# Editing an antibody Fv against the ribonuclease P protein component

The target is the protein component of bacterial ribonuclease P.

Target sequence: MSGFSLRKDERILKGPHFKEVLTKGEKFQTGNFTVIFNPNDADKNRLGITVSKKVGNAVKRNRVKRLVREFFRLNKTQIPCCHDIVFIAKKGAASLNYFTLYEELKGFLE

Starting Fv, with heavy and light chains each numbered sequentially: VH: QVQLVQSGAEVKKPGASVKVSCKAFGYTFTDYNMHWVRQAPGQGLEWVGWINTGTGEKNYAQKFQGRVTMTRDTSISTAYMELSRLRSDDTAVYYCARTEDTKPYMDIWGQGTMVTVSS VL: DIQMTQSPSSVSASVGDRVTIACRASESVKIFVNWYQQRPGKAPQLLIYAANHLQSGVPSRFSGSGSGTDFTLTINSLQPEDFATYYCQQLGYKTSTFGGGTKLEIK

Here is the predicted structure of the unmutated complex.
Amino acid sequence: MSGFSLRKDERILKGPHFKEVLTKGEKFQTGNFTVIFNPNDADKNRLGITVSKKVGNAVKRNRVKRLVREFFRLNKTQIPCCHDIVFIAKKGAASLNYFTLYEELKGFLE
Amino acid sequence: QVQLVQSGAEVKKPGASVKVSCKAFGYTFTDYNMHWVRQAPGQGLEWVGWINTGTGEKNYAQKFQGRVTMTRDTSISTAYMELSRLRSDDTAVYYCARTEDTKPYMDIWGQGTMVTVSS
Amino acid sequence: DIQMTQSPSSVSASVGDRVTIACRASESVKIFVNWYQQRPGKAPQLLIYAANHLQSGVPSRFSGSGSGTDFTLTINSLQPEDFATYYCQQLGYKTSTFGGGTKLEIK
């Protein structure tokens, strides 16, 4: 299996959709993320992830992306449909593991 | 090819110690946790503990606290489990199995190491 | 430690049958239950992770469901290669526990 297990149609492709979420979406704060929801006209949720260099080097940033992608993939049927959803990682996100990430983000499920 | 290769079978007397090795191939050893799971003959699976091979952080099942030590050598991509003060009921096949720290499941298992404890 | 109670301990079934195996946790483990298949003399192999996700290469006749404390593994249309022992597992950050296993035998 590839290193990114989400389907292409479950990802926000770069460009206008990503910018629209950042501009118009409703923002929620967690300990280590800003999570932005913008309703879409698709039949599914779509995921975007931004991890700035302040979080760490490329290895750490890619690990944070993998954590968020795994959360989305494993819980996609429990995330309220249908939105473009962007996660913006804060500095502390590099210290998370899947279980602490799940605890932090589970409030968005159901 | 991703695989875990364990050391050979051991025969020990009660009161001795055993150290089982698990060598990783085909992946970045320090990105994963290594778990140890045992299975007594004819019995089910029993979790022993885990070690984060990158940081050295570890956790053991309460039953094994004080008798088990998990270590690793990152230069040769090898994890170890040492069990001391062996008893006959420690006779089991001991497996290593990995988890990625971003995924909550054991996807690759070693072939198992039979440890027999008898007088 | 979290206890995982698996039932039944054994089941006899025929090729083509539908089999359901249950696993109950002593406290909520959320979605963090995995299922493994073990053939005689072999190491366990991952079938289902995070309650209901199939591992790559696992046939679609296997499915998992549940959250919280009650979980099931279902095998639709049993095949000869499915006669093995099945284990559920809760896997948390600090510790993990396996169920007692279910031996699936040919009738």

Nothing here is measured: all structures and effects on binding are computed predictions.

## Trial 1: heavy Y to P at position 105

The starting Fv is the first baseline, the design an edit has to beat. Its heavy Y105, in CDR-H3, only grazes target E70 and R73. Status of the proline edit: predicted affinity diminished versus the baseline.

The variant cannot be placed reliably on the target. Since the tyrosine makes so little contact, the cost may come from proline distorting the loop. The edit is dropped.

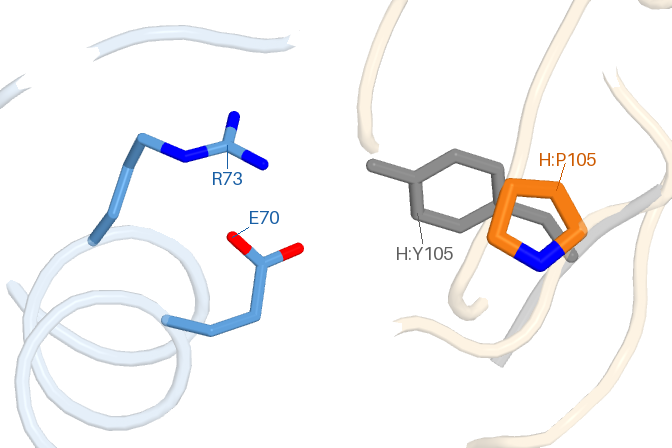
Heavy Y to P at position 105, with the old side chain in gray, the new one in orange, and target E70 and R73 in blue. Only one of the repeated predictions is pictured each time, with dashes for its possible hydrogen bonds; only those that persist from model to model count as bonds in the text.

## Trial 2: light S to L at position 56

Light S56, in CDR-L2, has no consistent contact with the target. Here's what leucine is predicted to do to this binder: it keeps affinity about the same.

Light L56 reaches target M1, but a contact with the possibly mobile end of a chain seems to be worth little. The baseline keeps serine.

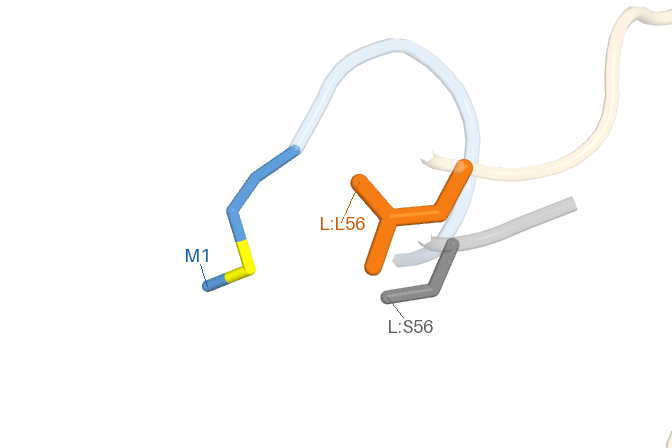
Light S to L at position 56, shown with target M1.

## Trial 3: light H to W at position 53

Light H53, also in CDR-L2, rests against target L74. Basically, tryptophan pushes predicted binding downward.

The larger ring touches target M1, R73 and L74, while light Y49 stops leaning on R73. Tryptophan may gain its contacts at the expense of a more useful one next door. Histidine stays.

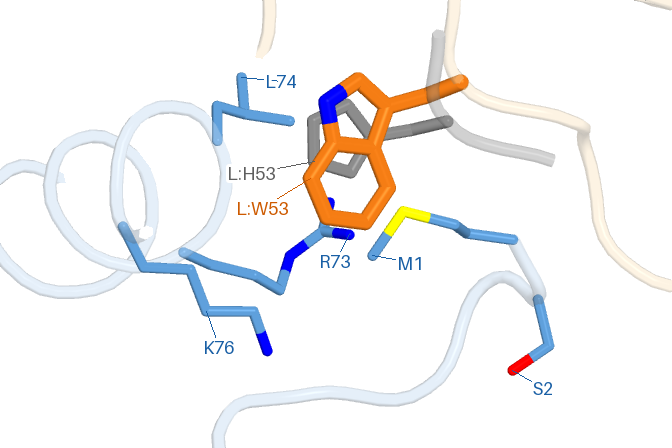
Light H to W at position 53, shown with target M1, S2, R73, L74 and K76.

## Trial 4: light Y to P at position 49

Light Y49 is a framework residue that hydrogen-bonds to target R73 and lies against both R73 and L74. The proline variant's affinity for the target is estimated to be lower than that of the baseline.

No dependable bound structure emerges. Proline has neither the hydroxyl nor the aromatic face behind those contacts, and it may also disturb the strand leading into CDR-L2. The edit is set aside.

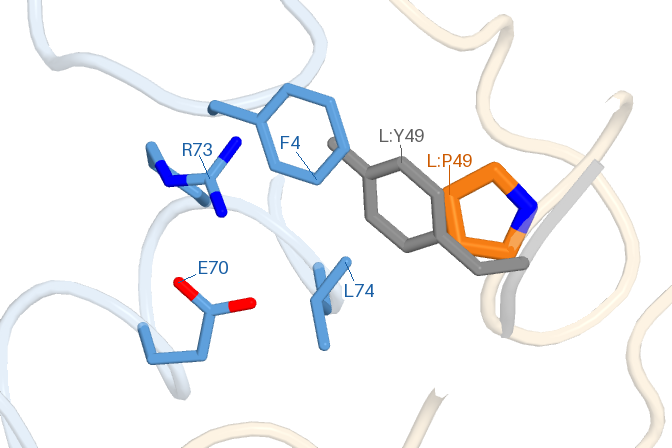
Light Y to P at position 49, shown with target F4, E70, R73 and L74.

## Trial 5: heavy D to Y at position 101

Heavy D101, in CDR-H3, sits against target R63 and forms a salt bridge with it. In this binder, tyrosine sharply reduces predicted binding.

The variant's position on the target is too uncertain to read contacts from. A likely cause is the loss of the negative charge that pairs with the arginine, perhaps compounded by the ring's bulk. Aspartate stays.

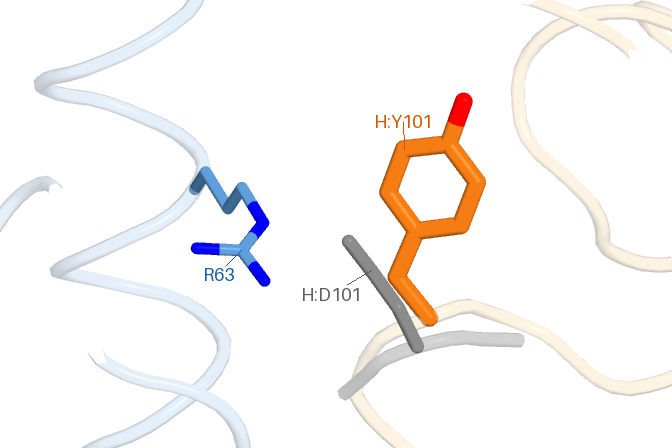
Heavy D to Y at position 101, shown with target R63.

## Trial 6: light F to Y at position 32

Light F32, in CDR-L1, nestles against an aromatic patch made of target Y98, F99 and Y102. Status of the tyrosine edit: computed affinity diminished versus the baseline.

There is no trustworthy arrangement of the complex to inspect. Tyrosine adds only a hydroxyl at the ring's tip, so the patch may lack room for the extra length or a partner for a polar group at that spot. The baseline is unchanged.

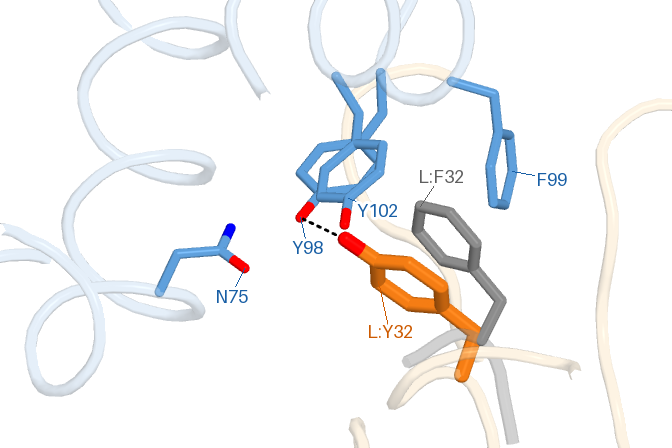
Light F to Y at position 32, shown with target N75, Y98, F99 and Y102.

## Trial 7: heavy T to Q at position 102

Heavy T102, in CDR-H3, touches L67 on a target helix. Here's what glutamine does to this binder: it greatly lowers predicted affinity.

How the variant would sit on the target is unresolved. Threonine is short and branched, with a methyl group suited to a leucine neighbor, and a longer side chain may not fit the same space. The edit is dropped.

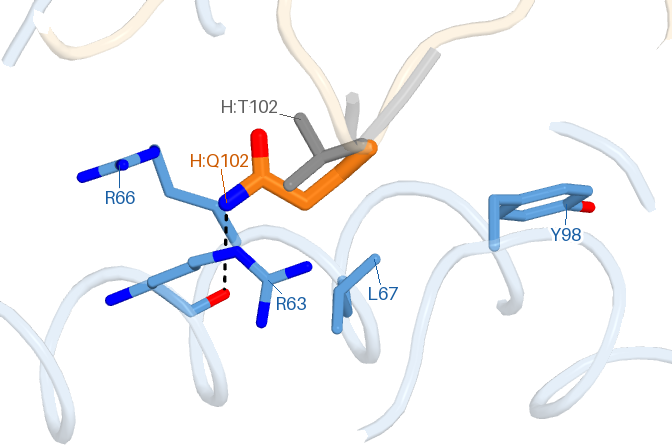
Heavy T to Q at position 102, shown with target R63, R66, L67 and Y98.

## Trial 8: heavy T to W at position 102

The same heavy T102, next to target L67, now becomes a large aromatic residue. Basically, tryptophan pushes modelled binding steeply downward.

Again the complex has no reliable geometry. A polar and a largely nonpolar replacement both cost a great deal, which suggests that size or shape matters more here than polarity. Threonine stays.

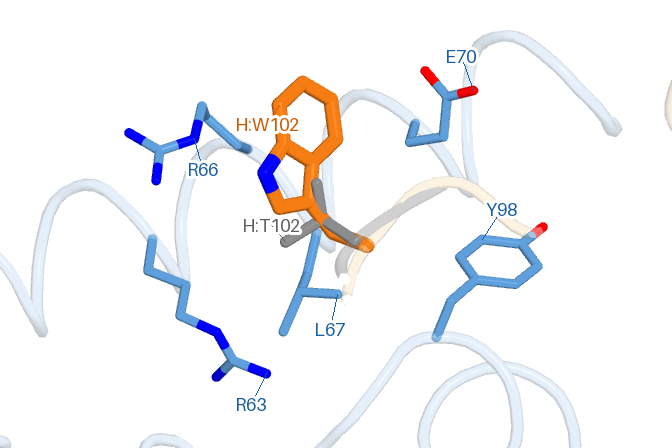
Heavy T to W at position 102, shown with target R63, R66, L67, E70 and Y98.

## Trial 9: light S to G at position 56

This edit removes the side chain of light S56, which has no lasting partner on the target. The glycine variant's affinity is estimated to be close to that of the baseline.

Light G56 just brushes target M1. With both leucine and glycine tolerated, the position probably lies outside the working interface. The edit is not carried forward.

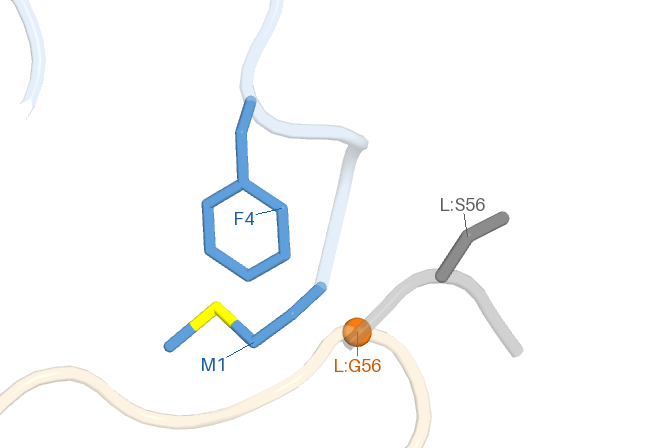
Light S to G at position 56, shown with target M1 and F4.

## Trial 10: heavy T to Q at position 99

Heavy T99, near the start of CDR-H3, makes no persistent contact with the target. In this binder, glutamine strongly boosts predicted binding.

Heavy Q99 itself only skims target F99. Elsewhere, heavy D31 gains a salt bridge to target R66, and heavy T102 comes up against target R63. The direct contact seems too faint to explain the gain, so glutamine may act by changing how the loop sits. This variant becomes the baseline.

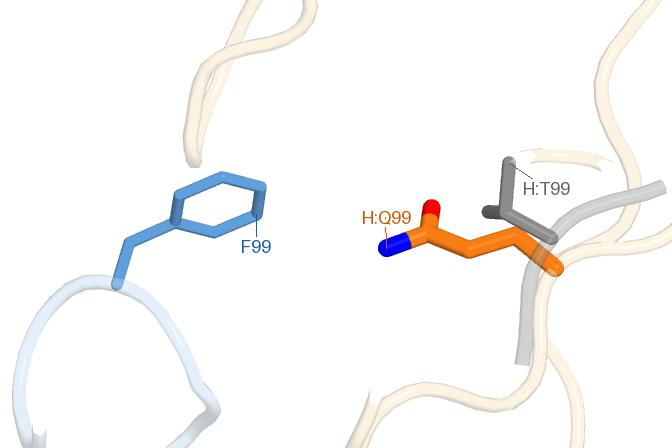
Heavy T to Q at position 99, shown with target F99.

## Trial 11: heavy P to M at position 104

In the new baseline, heavy P104 of CDR-H3 fits against target L74, Y98 and F99. Status of the methionine edit: predicted affinity diminished versus the baseline.

Heavy M104 keeps only Y98. Target R66 gains a salt bridge with heavy D101 and a hydrogen bond with heavy T102, and light K30 comes to rest on target E103. However, the heavy D31 bridge to R66 and the heavy T102 contact with target R63 disappear. Proline's rigid ring probably both fills the hydrophobic site and holds the loop's shape, and it stays.

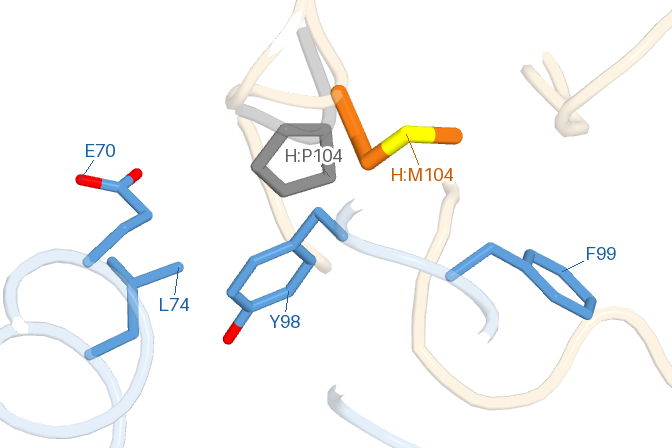
Heavy P to M at position 104, shown with target E70, L74, Y98 and F99.

## Trial 12: light Y to L at position 93

Light Y93, in CDR-L3, lies across target N97, F99 and T100. Here's what leucine does to this binder: it leaves computed affinity essentially unchanged.

Light L93 gives up N97 but retains F99 and T100. Nonpolar bulk appears sufficient here, with or without an aromatic ring. The baseline keeps tyrosine.

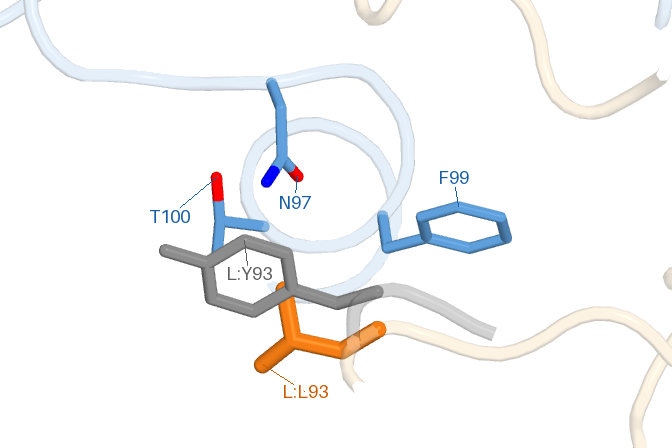
Light Y to L at position 93, shown with target N97, F99 and T100.

## Trial 13: light F to H at position 32

Light F32, which meets the rings of target Y98, F99 and Y102, is exchanged for a smaller, polar ring. Basically, histidine pushes predicted binding upward.

Light H32 keeps those neighbors and adds a hydrogen bond to Y98. Heavy D101 now touches target N97 and light I31 touches target L74, although salt bridges are lost from heavy D31 to target R66 and from light K30 to target E103. Unlike tyrosine, histidine carries its polar atoms within the ring, which may allow a hydrogen bond without crowding. The edit joins heavy Q99 in the baseline.

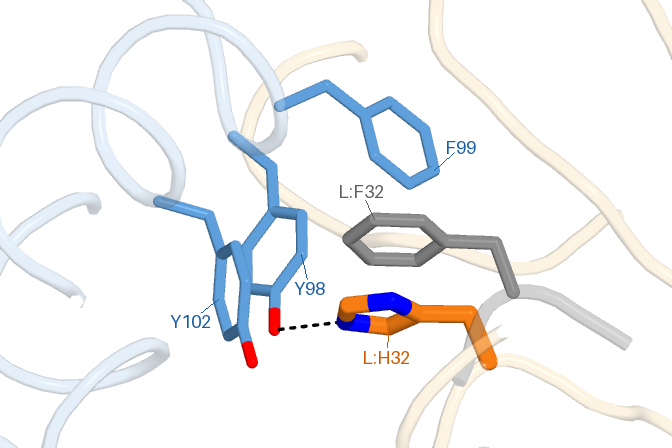
Light F to H at position 32, shown with target Y98, F99 and Y102.

## Trial 14: heavy E to L at position 100

Heavy E100, in CDR-H3, forms a salt bridge with target R66. The leucine variant's affinity for the target is estimated to be lower than that of the baseline.

Heavy L100 finds no stable partner. An uncharged side chain cannot replace the ion pair, which likely accounts for the drop. Glutamate stays.

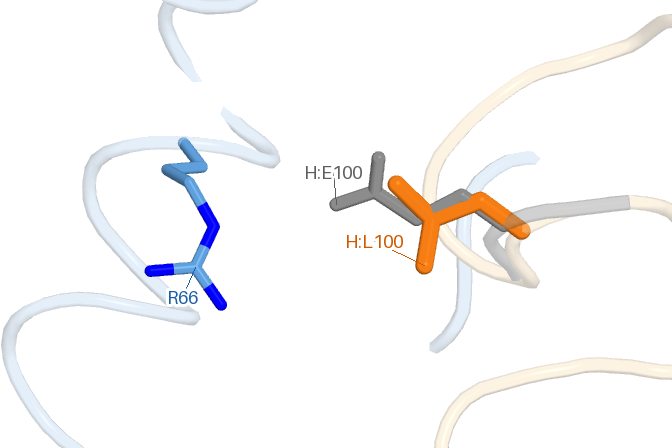
Heavy E to L at position 100, shown with target R66.

## Trial 15: heavy D to K at position 101

Heavy D101 now pairs with target R63, touches N97 and shares a backbone-to-backbone hydrogen bond with Y98. In this binder, lysine is predicted to reduce binding severely.

Heavy K101 instead makes a backbone hydrogen bond with target C81, indicating a shifted binding position. Heavy T102 parts from target R63, light I31 parts from target L74, and light H32 loses its hydrogen bond to target Y98. Repulsion between lysine and R63 plausibly drives the move. The edit is dropped.

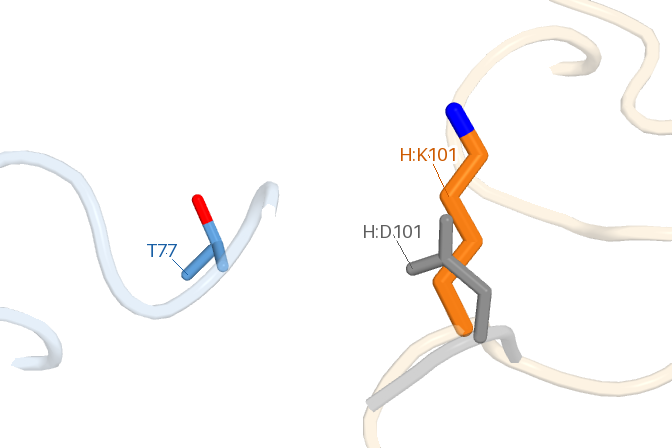
Heavy D to K at position 101, with the old binder overlaid on the new pose and target T77 drawn.

## Trial 16: heavy K to Y at position 103

Heavy K103, in CDR-H3, lies along target E70 and forms a salt bridge with it, while also sitting near the positive charge of target R73. Status of the tyrosine edit: predicted affinity greatly diminished versus the baseline.

The variant has no well-defined placement on the target. The attraction to E70 probably outweighs any repulsion from R73, and a stiff ring may also fit poorly. Lysine stays.

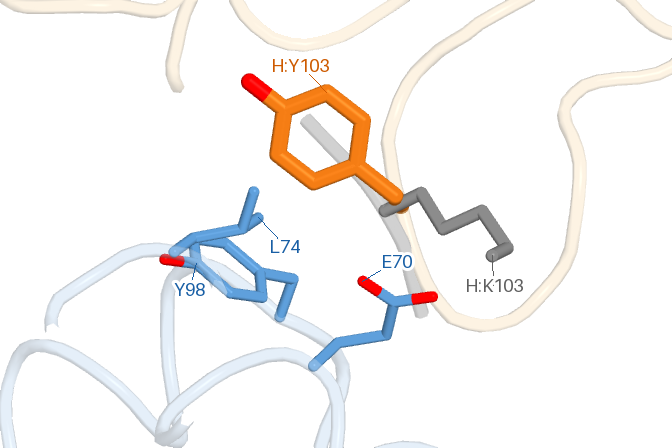
Heavy K to Y at position 103, shown with target E70, L74 and Y98.

## Trial 17: heavy T to F at position 102

In the current baseline, heavy T102 contacts both R63 and L67 of the target. Here's what phenylalanine is expected to do to this binder: it lowers affinity by a wide margin.

Heavy F102 still touches L67 but trades R63 for R66. Its neighbor, heavy K103, loses the salt bridge to target E70 and is no longer near R73. The ring seems to displace the loop, consistent with the size limit suggested by glutamine and tryptophan. The edit is not kept.

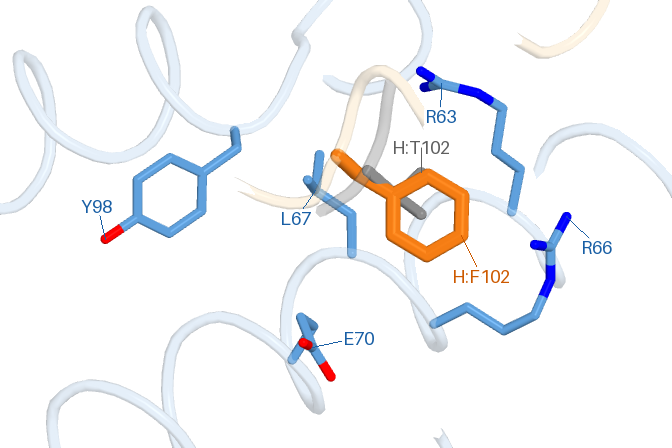
Heavy T to F at position 102, shown with target R63, R66, L67, E70 and Y98.

## Final design: heavy T to Q at position 99 and light F to H at position 32

The best design carries these two edits and is predicted to bind far better than the starting Fv. Confidence in its modelled interface is moderate.

Final sequence: VH: QVQLVQSGAEVKKPGASVKVSCKAFGYTFTDYNMHWVRQAPGQGLEWVGWINTGTGEKNYAQKFQGRVTMTRDTSISTAYMELSRLRSDDTAVYYCARQEDTKPYMDIWGQGTMVTVSS VL: DIQMTQSPSSVSASVGDRVTIACRASESVKIHVNWYQQRPGKAPQLLIYAANHLQSGVPSRFSGSGSGTDFTLTINSLQPEDFATYYCQQLGYKTSTFGGGTKLEIK

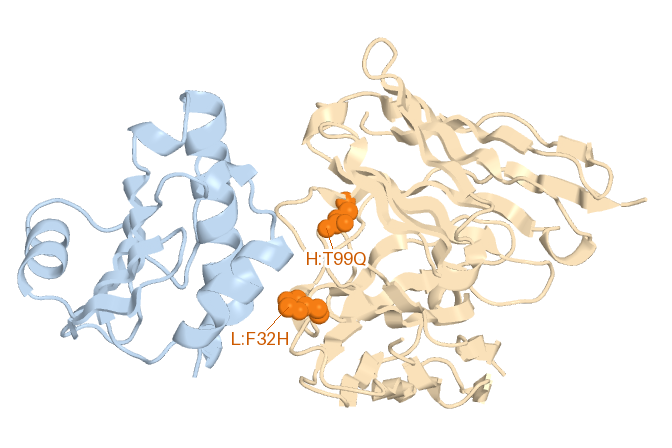
The whole final complex, with the target in pale blue, the binder in pale orange and the side chains that differ from the start as orange spheres.

## What this target wants from a binder

The predictions favor a CDR-H3 that matches the charges on the target's helical face: acidic residues at heavy 100 and 101 for target R66 and R63, and a basic one at heavy 103 for target E70. They also favor compact residues alongside these, with threonine at heavy 102 against target R63 and L67, and proline at heavy 104 against target L74, Y98 and F99. Glutamine at heavy 99 gives the largest predicted gain, probably indirectly.

On the light chain, the target's Y98, F99 and Y102 patch is best served by a small ring that can hydrogen-bond, with histidine at light 32 preferred to phenylalanine or tyrosine. Light Y49 and H53 are worth keeping against target L74, with Y49 also bonding to R73. Light 93 accepts leucine, and light 56 is indifferent to the edits tried.

The predictions argue against removing or reversing the paired CDR-H3 charges, enlarging heavy 102 or light 53, swapping heavy P104 for a flexible methionine, and putting proline at heavy 105 or light 49. Extra contacts alone are a poor guide, since an edit that adds some can displace others that appear to matter more.